The target was a STAS domain-containing protein from Desulfobacterales.

Target sequence: MAKARKNPSKKVIKPGQEIISSRADNLRKALYKTSEEGVKDLFLDFAEVKTVDPVGLAVIIAAHNTLKNAGGKLTLINVSDEFFNLFRTMQLDRHVELQQIAKTPSR

Starting nanobody, numbered sequentially along the chain: QVQLVETGGGLVQPGGSLRLSCTASGFISKDDPETWYRQAPGKQRELVAVIVPGLGLKNYTDSVRGRFTISRDNTKNMVYLQMNSLKPEDTAVYYCNVGLRISWGQGTQVTVSS

In silico complex, binder last:
């Protein structure tokens, strides 16, 4: 008897420095494979991301919708201030949870 | 199960225009991104255009920007690619897709030749 729930359902993907049209198909395939494996909590780690274009954003939204339909969730983590402001301006935060890089309060 | 069918391809002279259609038979979430790709013989499939209805977003690969326009008819569940000022390098089989779907239809052949 299998005991479910030891978490393979959580995964972090680091998309690299560029989430752009020339790389979008490879990212789309990787995200599809992750959703097919039954991952429920998927994190995209933006710590090294330097460039995102609207095609890359479309892939991120597609991943969100796929995970949501499977009972899971997509979260973008380590989102810089620049990307956080961009994504909120585009209302991406209405679809996908965004977690900014933690800020140290200025003294 | 959604089937996507591409139509509207054909033979056209350089400088001509074509309008491709992507027709869905089945339910598609109107919030999912919809894309056009193309594949020339011997080359990898490349993204051409994307529309994200929920964000009011359209984008294009650089080689077609200003010449191609993606649009969506929500009432008919159809996506279009208007291709103007066609060049021989636009010759390819064109495919549409939706969301993270990894299967492909037959595509529609576009041939730009004098």
């Amino acid at each position: 008897m299998a005991k479910a729930r030891k978490n393979p359902s959580k995964k972090v993907i680091k998309p690299g420095q560029e989430i752009i049209s020339s790389r979008a198909d490879n990212l789309r395939k990787a995200l599809y494979k992750t959703s097919e494996e039954g991952v429920k909590d998927l994190f995209l780690d933006f710590a090294e991301v330097k460039t995102v274009d609207p095609v890359g954003l479309a892939v991120i939204i597609a991943a969100h919708n796929t995970l949501k339909n499977a009972g899971g969730k997509l979260t973008l983590i380590n989102v810089s201030d620049e990307f956080f402001n961009l994504f909120r301006t585009m209302q991406l935060d209405r679809h996908v949870e965004l977690q900014q890089i933690a800020k140290t309060p200025s003294r | 199960q959604v089937q996507l069918v591409e139509t509207g391809g054909g033979l056209v002279q350089p400088g001509g225009s074509l309008r491709l259609s992507c027709t869905a038979s089945g339910f598609i979430s109107k919030d999912d991104p919809e894309t056009w790709y193309r594949q020339a013989p011997g080359k990898q499939r490349e993204l051409v255009a994307v529309i994200v209805p929920g964000l009011g977003l359209k984008n294009y690969t650089d080689s077609v920007r200003g010449r191609f326009t993606i649009s969506r008819d929500n009432t008919k569940n159809m996506v279009y690619l208007q291709m103007n000022s066609l060049k021989p390098e636009d010759t390819a089989v064109y495919y549409c897709n939706v969301g993270l779907r990894i299967s492909w239809g037959q595509g529609t052949q576009v041939t730009v030749s004098s």

All structures and binding effects were predicted from modelled interfaces, not measured.

Trial 1 made two substitutions in the binder's CDR3, R101P and I102L. R101 had hydrogen-bonded through its backbone to target R28, and I102 had rested against target Y32. Predicted affinity decreased relative to the starting design, which remained the running best. No reliable pose emerged; proline may have constrained the backbone unfavorably, but neither substitution was tested alone.

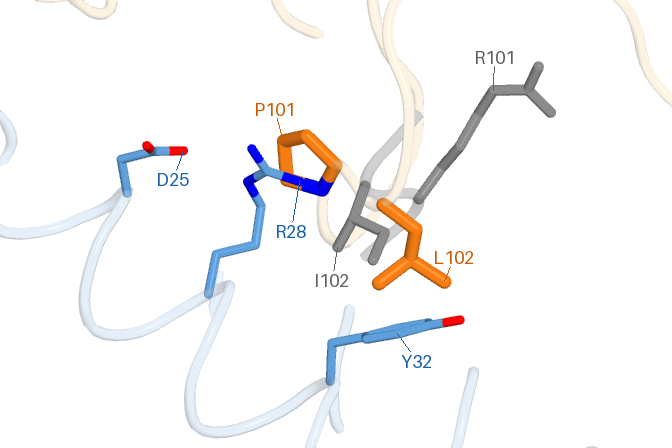
R101P and I102L overlaid on the earlier pose near target D25, R28 and Y32, with old side chains gray, new ones orange and target residues blue. Dashes in these pictures mark polar contacts in a single prediction; only those that persist from model to model count as bonds in the text.

Trial 2 paired R101G, at the residue bonded to target R28, with E34T in CDR1, where the glutamate had no consistent contact. Predicted binding was about unchanged, and the pair was not kept. T34 made no consistent contact either. G101 only grazed R28, but binder L100 gained a backbone hydrogen bond to it, suggesting that the arginine side chain was dispensable.

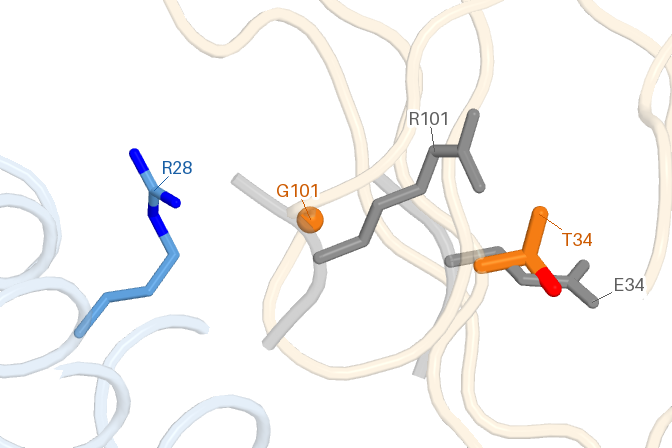
R101G and E34T, with target R28.

Trial 3 combined L57A in CDR2 with L100D in CDR3. Binder L57 had touched target P54, while L100 had nestled among target R28, L31, Y32, A62, A63 and T66. With both adopted, the target was predicted to be held more weakly, and the pose was uncertain. Burying a charge in that largely nonpolar pocket was plausibly costly, though L57A may have contributed.

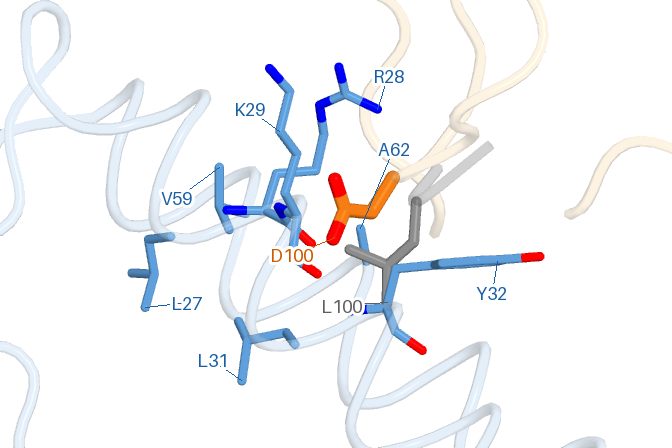
L100D overlaid on the earlier pose near target R28, L31, Y32 and A62.

Trial 4 introduced L55Q in CDR2, where the leucine had lain against target I61 and M90. Once it was in the sequence, predicted affinity was far higher, and this became the running best. Q55 leaned on target H95 and hydrogen-bonded to it. In the framework, binder L47 gained contacts with target S21 and A24, including a backbone-to-backbone hydrogen bond with S21, while binder D32 and V52 lost packing against target N65 and A58, respectively. The polar amide probably favored a better seating of the whole binder.

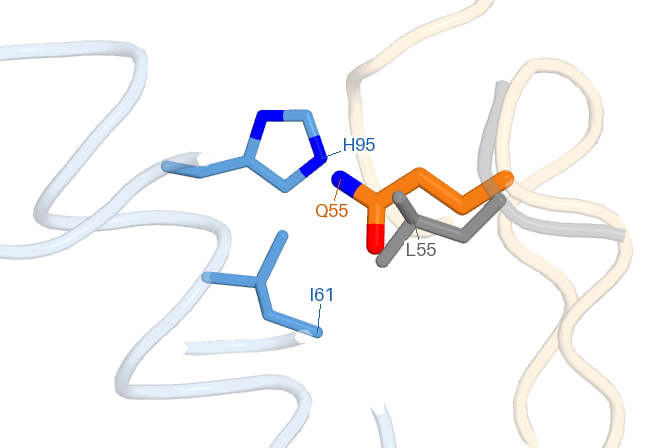
L55Q with target I61 and H95, the old binder overlaid on the new pose.

Trial 5 tried L100F, replacing the leucine that sat among target L31, Y32, A62, A63 and T66. Predicted affinity fell far below that of the running best. No dependable pose was found, perhaps because the rigid ring was too bulky for the pocket.

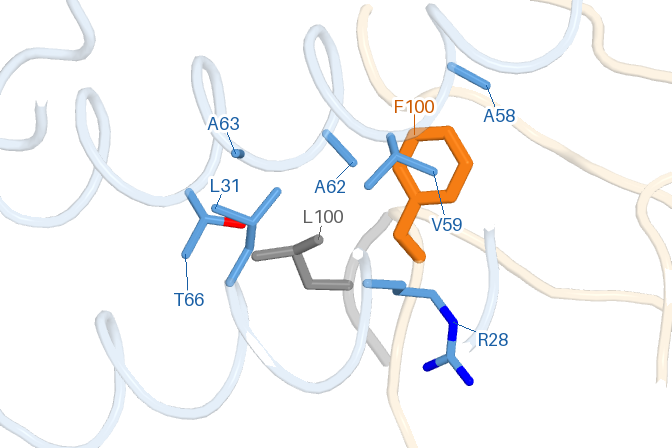
L100F overlaid on the earlier pose near target L31, A62, A63 and T66.

Trial 6 made Q55I, removing the amide bonded to target H95. Predicted binding was greatly reduced. I55 settled against target L57, I61, M90 and Q91, but the binder shifted, losing the contacts of its Y37 with target D25 and its L47 with target S21. Like the original leucine, isoleucine seemed to favor a nonpolar patch at the expense of framework contacts.

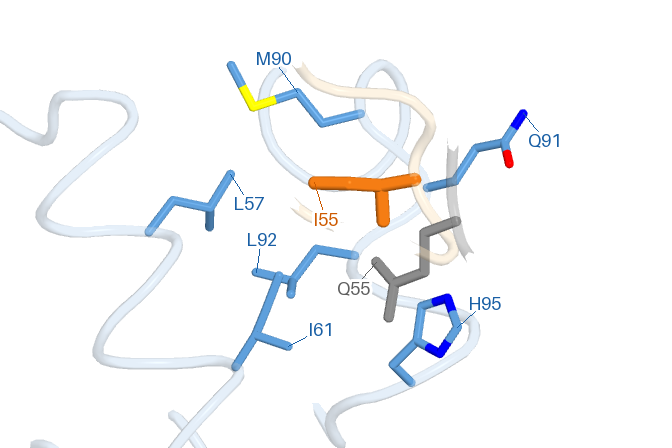
Q55I with target L57, I61, M90, Q91 and H95.

Trial 7 combined P33Y in CDR1 with G99Y in CDR3. P33 had fitted against target A58, I61 and A62, and G99 had brushed target R28 and A62. With these substitutions, the modelled hold on the target was much weaker. The binder could not be placed reliably; either large ring could have crowded the target helix.

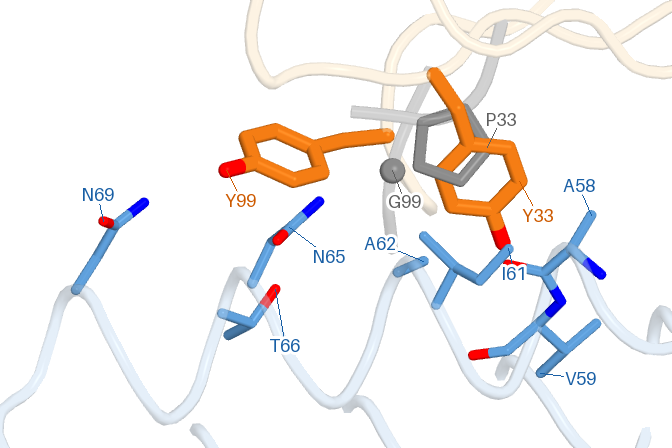
P33Y and G99Y overlaid on the earlier pose near target A58, I61, A62 and N65.

Trial 8 tested D31I in CDR1, where the aspartate's backbone had hydrogen-bonded to target N65. With isoleucine there, predicted affinity was far lower, and no trustworthy pose resulted. A backbone bond does not directly explain a side-chain preference, but the branched, nonpolar residue may have altered the loop's shape.

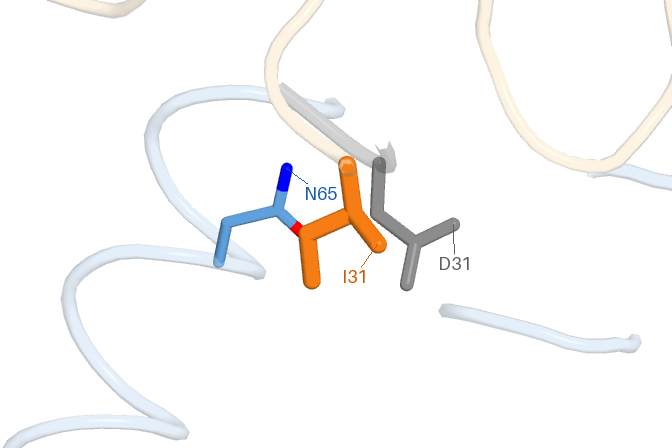
D31I with target N65.

Trial 9 made G99N alone, at the glycine lying lightly against target R28 and A62. Predicted affinity decreased sharply against the running best. The pose was unresolved, suggesting that the loop needed glycine's small size or backbone freedom.

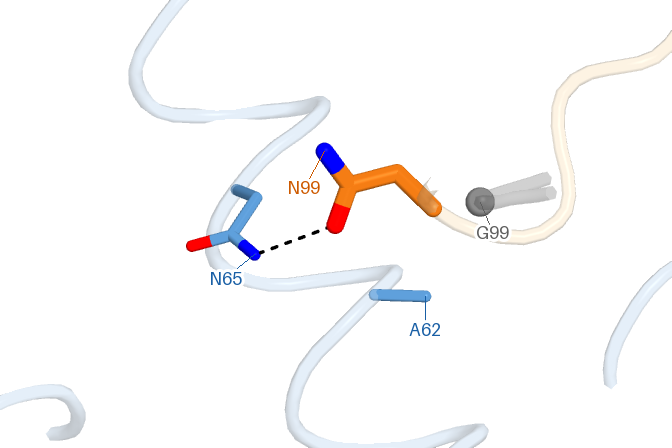
G99N with target A62 and N65.

Trial 10 introduced I102W, where the isoleucine had contacted target K29 and Y32. Binding after this substitution was computed to be much poorer. No convincing pose formed, possibly because the indole was too large to lie beside Y32.

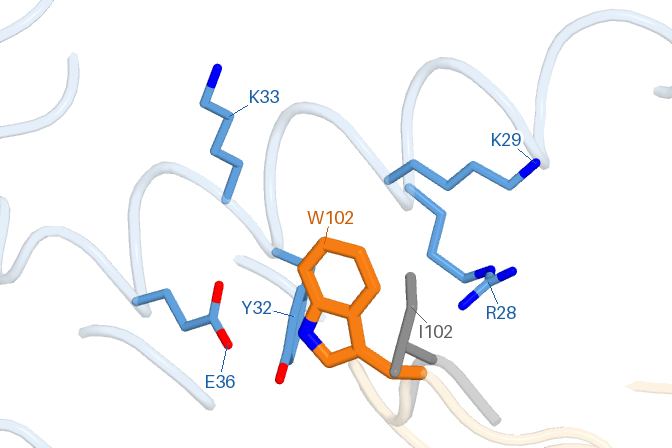
I102W overlaid on the earlier pose near target R28, K29 and Y32.

Trial 11 paired R101G with I102P, changing the residue whose backbone bonded to target R28 and the one touching target K29 and Y32. With both adopted, the target was predicted to be held more tightly, and this became the running best. G101 retained the bond, P102 lay against Y32, and binder L100 added its own backbone bond to R28. A flexible glycine beside a rigid proline may have presented the backbone well. R101G had brought no gain alongside E34T, which hinted at a role for the proline without isolating it.

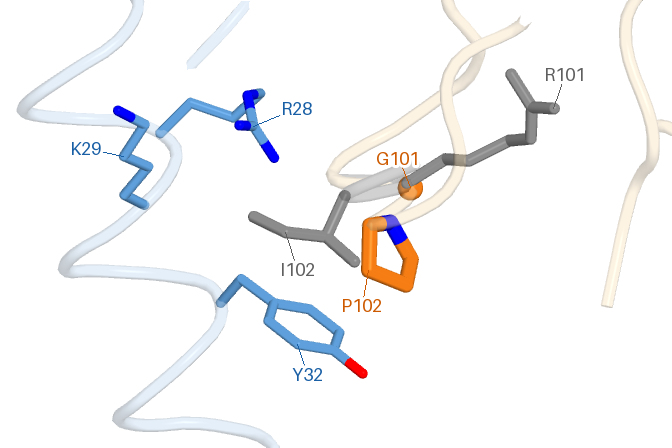
R101G and I102P with target R28, K29 and Y32.

Trial 12 combined D31G with L100F. Both old residues had made backbone hydrogen bonds, D31 to target N65 and L100 to target R28, and L100 had also filled its pocket. Once both substitutions were present, predicted affinity was far lower, with no settled pose. L100F had been damaging alone, so little could be inferred about D31G.

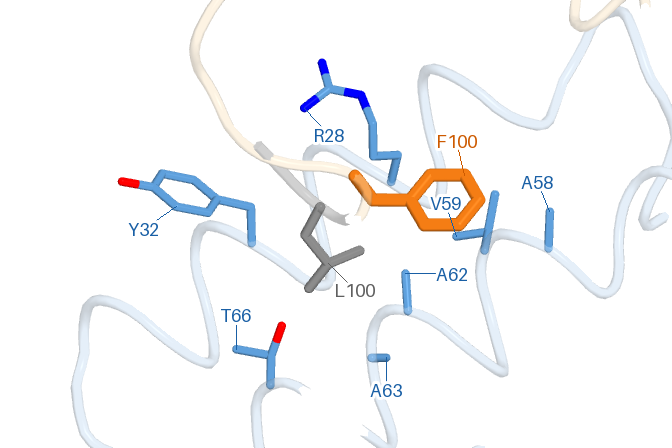
L100F overlaid on the earlier pose near target R28, Y32, A62 and T66.

Trial 13 revisited G99N in the new running best, where the glycine only skimmed target A62. Predicted affinity dropped steeply. The pose was again unreliable, so the remodelled CDR3 apparently accommodated asparagine no better.

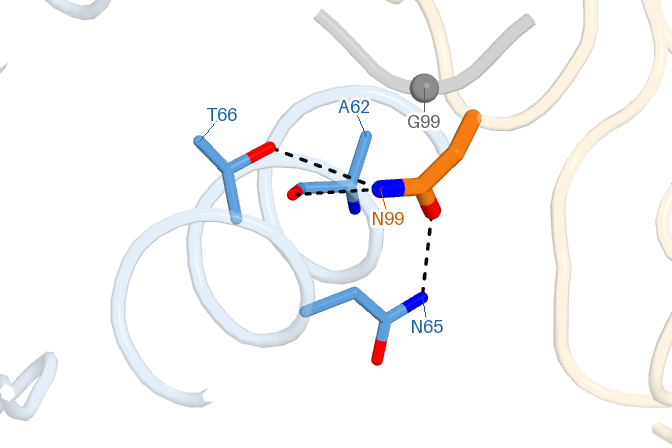
G99N with target A62, N65 and T66.

Trial 14 made V52I and G54A in CDR2. V52 had had slight contact with target I61, and G54 no lasting contact. Predicted binding stayed about the same, and the running best was retained. I52 reached I61 more fully, while A54 remained unengaged, suggesting that this edge tolerated small additions without rewarding them.

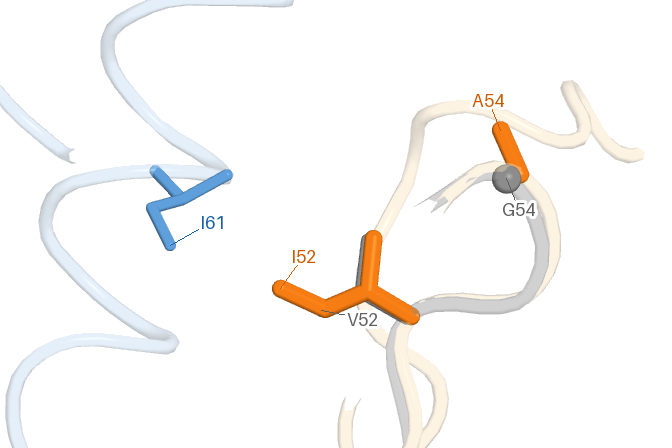
V52I and G54A with target I61.

Trial 15 joined D31I to L100F, altering the residue bonded to target N65 and the leucine in the pocket beside target Y32. The resulting hold on the target was predicted to be far weaker. No clear pose appeared, consistent with each substitution's earlier effect alone.

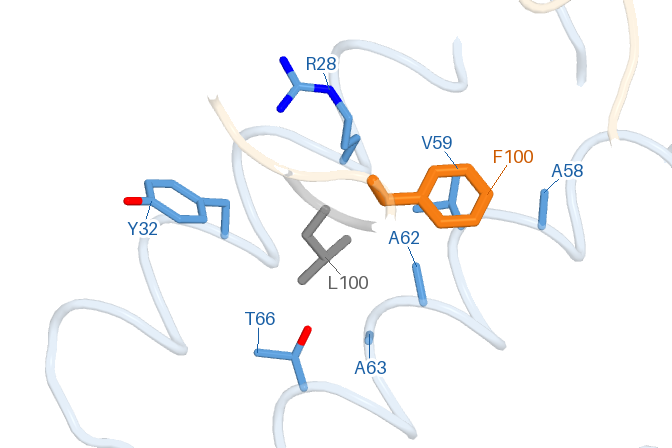
L100F overlaid on the earlier pose near target Y32, A62, A63 and T66.

Trial 16 paired D31I with Q55I. D31 had bonded to target N65, while Q55 by now only brushed target H95. With both in the sequence, predicted affinity was much lower and the placement doubtful. Each had replaced a polar side chain with a nonpolar one, and their separate penalties probably persisted.

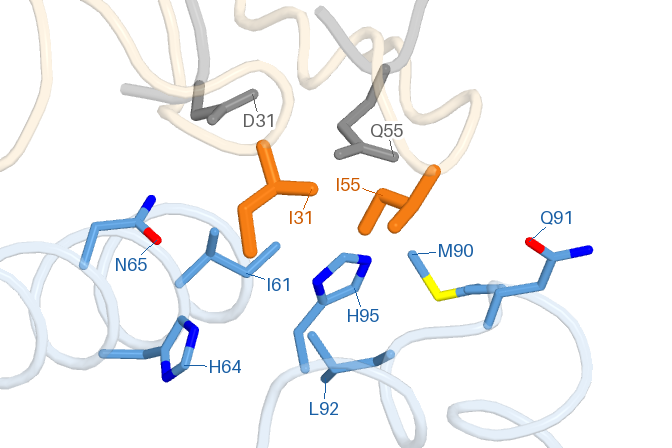
D31I and Q55I with target I61, N65, M90 and H95.

Trial 17 combined Q55I and G99N, at residues in faint contact with target H95 and A62, respectively. Predicted affinity decreased greatly relative to the running best. I55 scarcely reached target I61 and M90, while N99 met target A62 and hydrogen-bonded to N65. The binder shifted, and the lost framework contacts with target D25 and S21 probably outweighed that new bond.

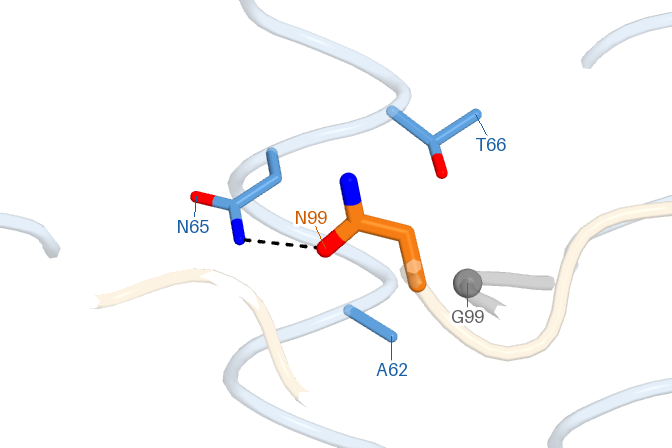
G99N with target A62, N65 and T66.

Trial 18 returned to L100F alone, where the leucine had occupied its pocket and bonded through its backbone to target R28. Predicted binding was severely reduced. Again there was no credible pose, suggesting that the neighboring glycine and proline had not made room for a ring.

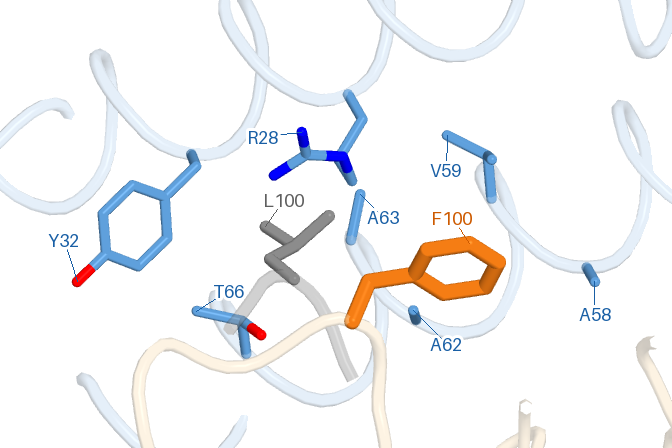
L100F with target R28, Y32, A62, A63 and T66.

Trial 19 combined D31I with G99N, changing the residue bonded to target N65 and the glycine beside target A62. With both adopted, the target was expected to be held far more weakly. In a shifted pose, I31 contacted target I61 and H95, and N99 touched A62 and bonded to N65. However, binder P33 lost target A62, Y37 lost target D25, and L47 lost its backbone bond with target S21. The new contacts apparently did not repay the displacement.

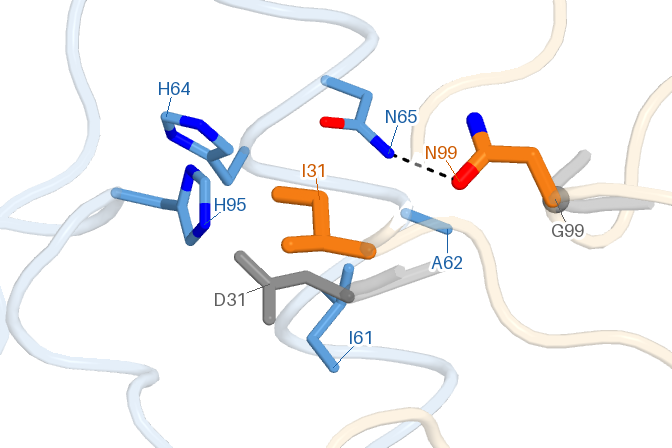
D31I and G99N with target I61, A62, N65 and H95, the old binder overlaid on the new pose.

The best design overall came from trial 11 and carried L55Q, R101G and I102P. Its interface was modelled with confidence, and its predicted binding was far better than that of the start.

Final sequence: QVQLVETGGGLVQPGGSLRLSCTASGFISKDDPETWYRQAPGKQRELVAVIVPGQGLKNYTDSVRGRFTISRDNTKNMVYLQMNSLKPEDTAVYYCNVGLGPSWGQGTQVTVSS

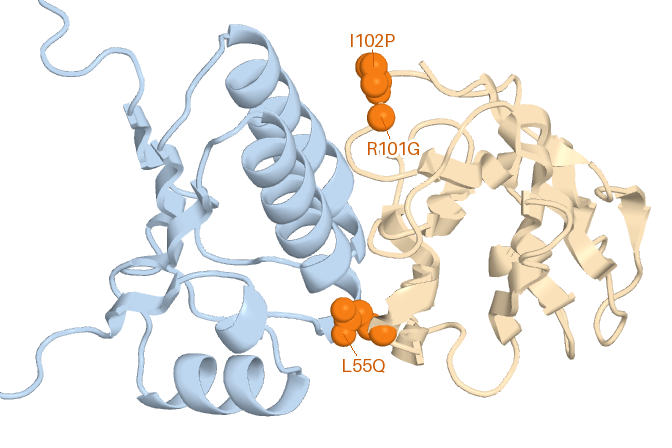
The final complex, with the target pale blue, the binder pale orange and the side chains that differ from the start as orange spheres.

The predictions favored a binder with leucine at 100, filling the pocket lined by target L31, Y32, A62, A63 and T66. Around it, they favored glycine at 99 and a glycine-proline pair at 101 and 102, with the backbone bonding to target R28 and the proline against Y32. In CDR1, D31 and D32 bonded to target N65, and compact P33 rested on target A58, I61 and A62. Polar glutamine was preferred at 55, although its bond to target H95 did not persist, so its value may have lain in how the binder was seated.

The framework also carried the modelled interface, though it was never varied: binder Y37 met target D25, R45 formed a salt bridge with D25, and L47 and T61 hydrogen-bonded to target S21. The predictions argued against leucine or isoleucine at 55, isoleucine at 31, asparagine at 99, phenylalanine at 100 and tryptophan at 102. Less certainly, because they were tried only in pairs, they disfavored aspartate at 100 and tyrosine at 33 or 99. New local contacts never paid off when they came with the loss of those to target S21 and D25.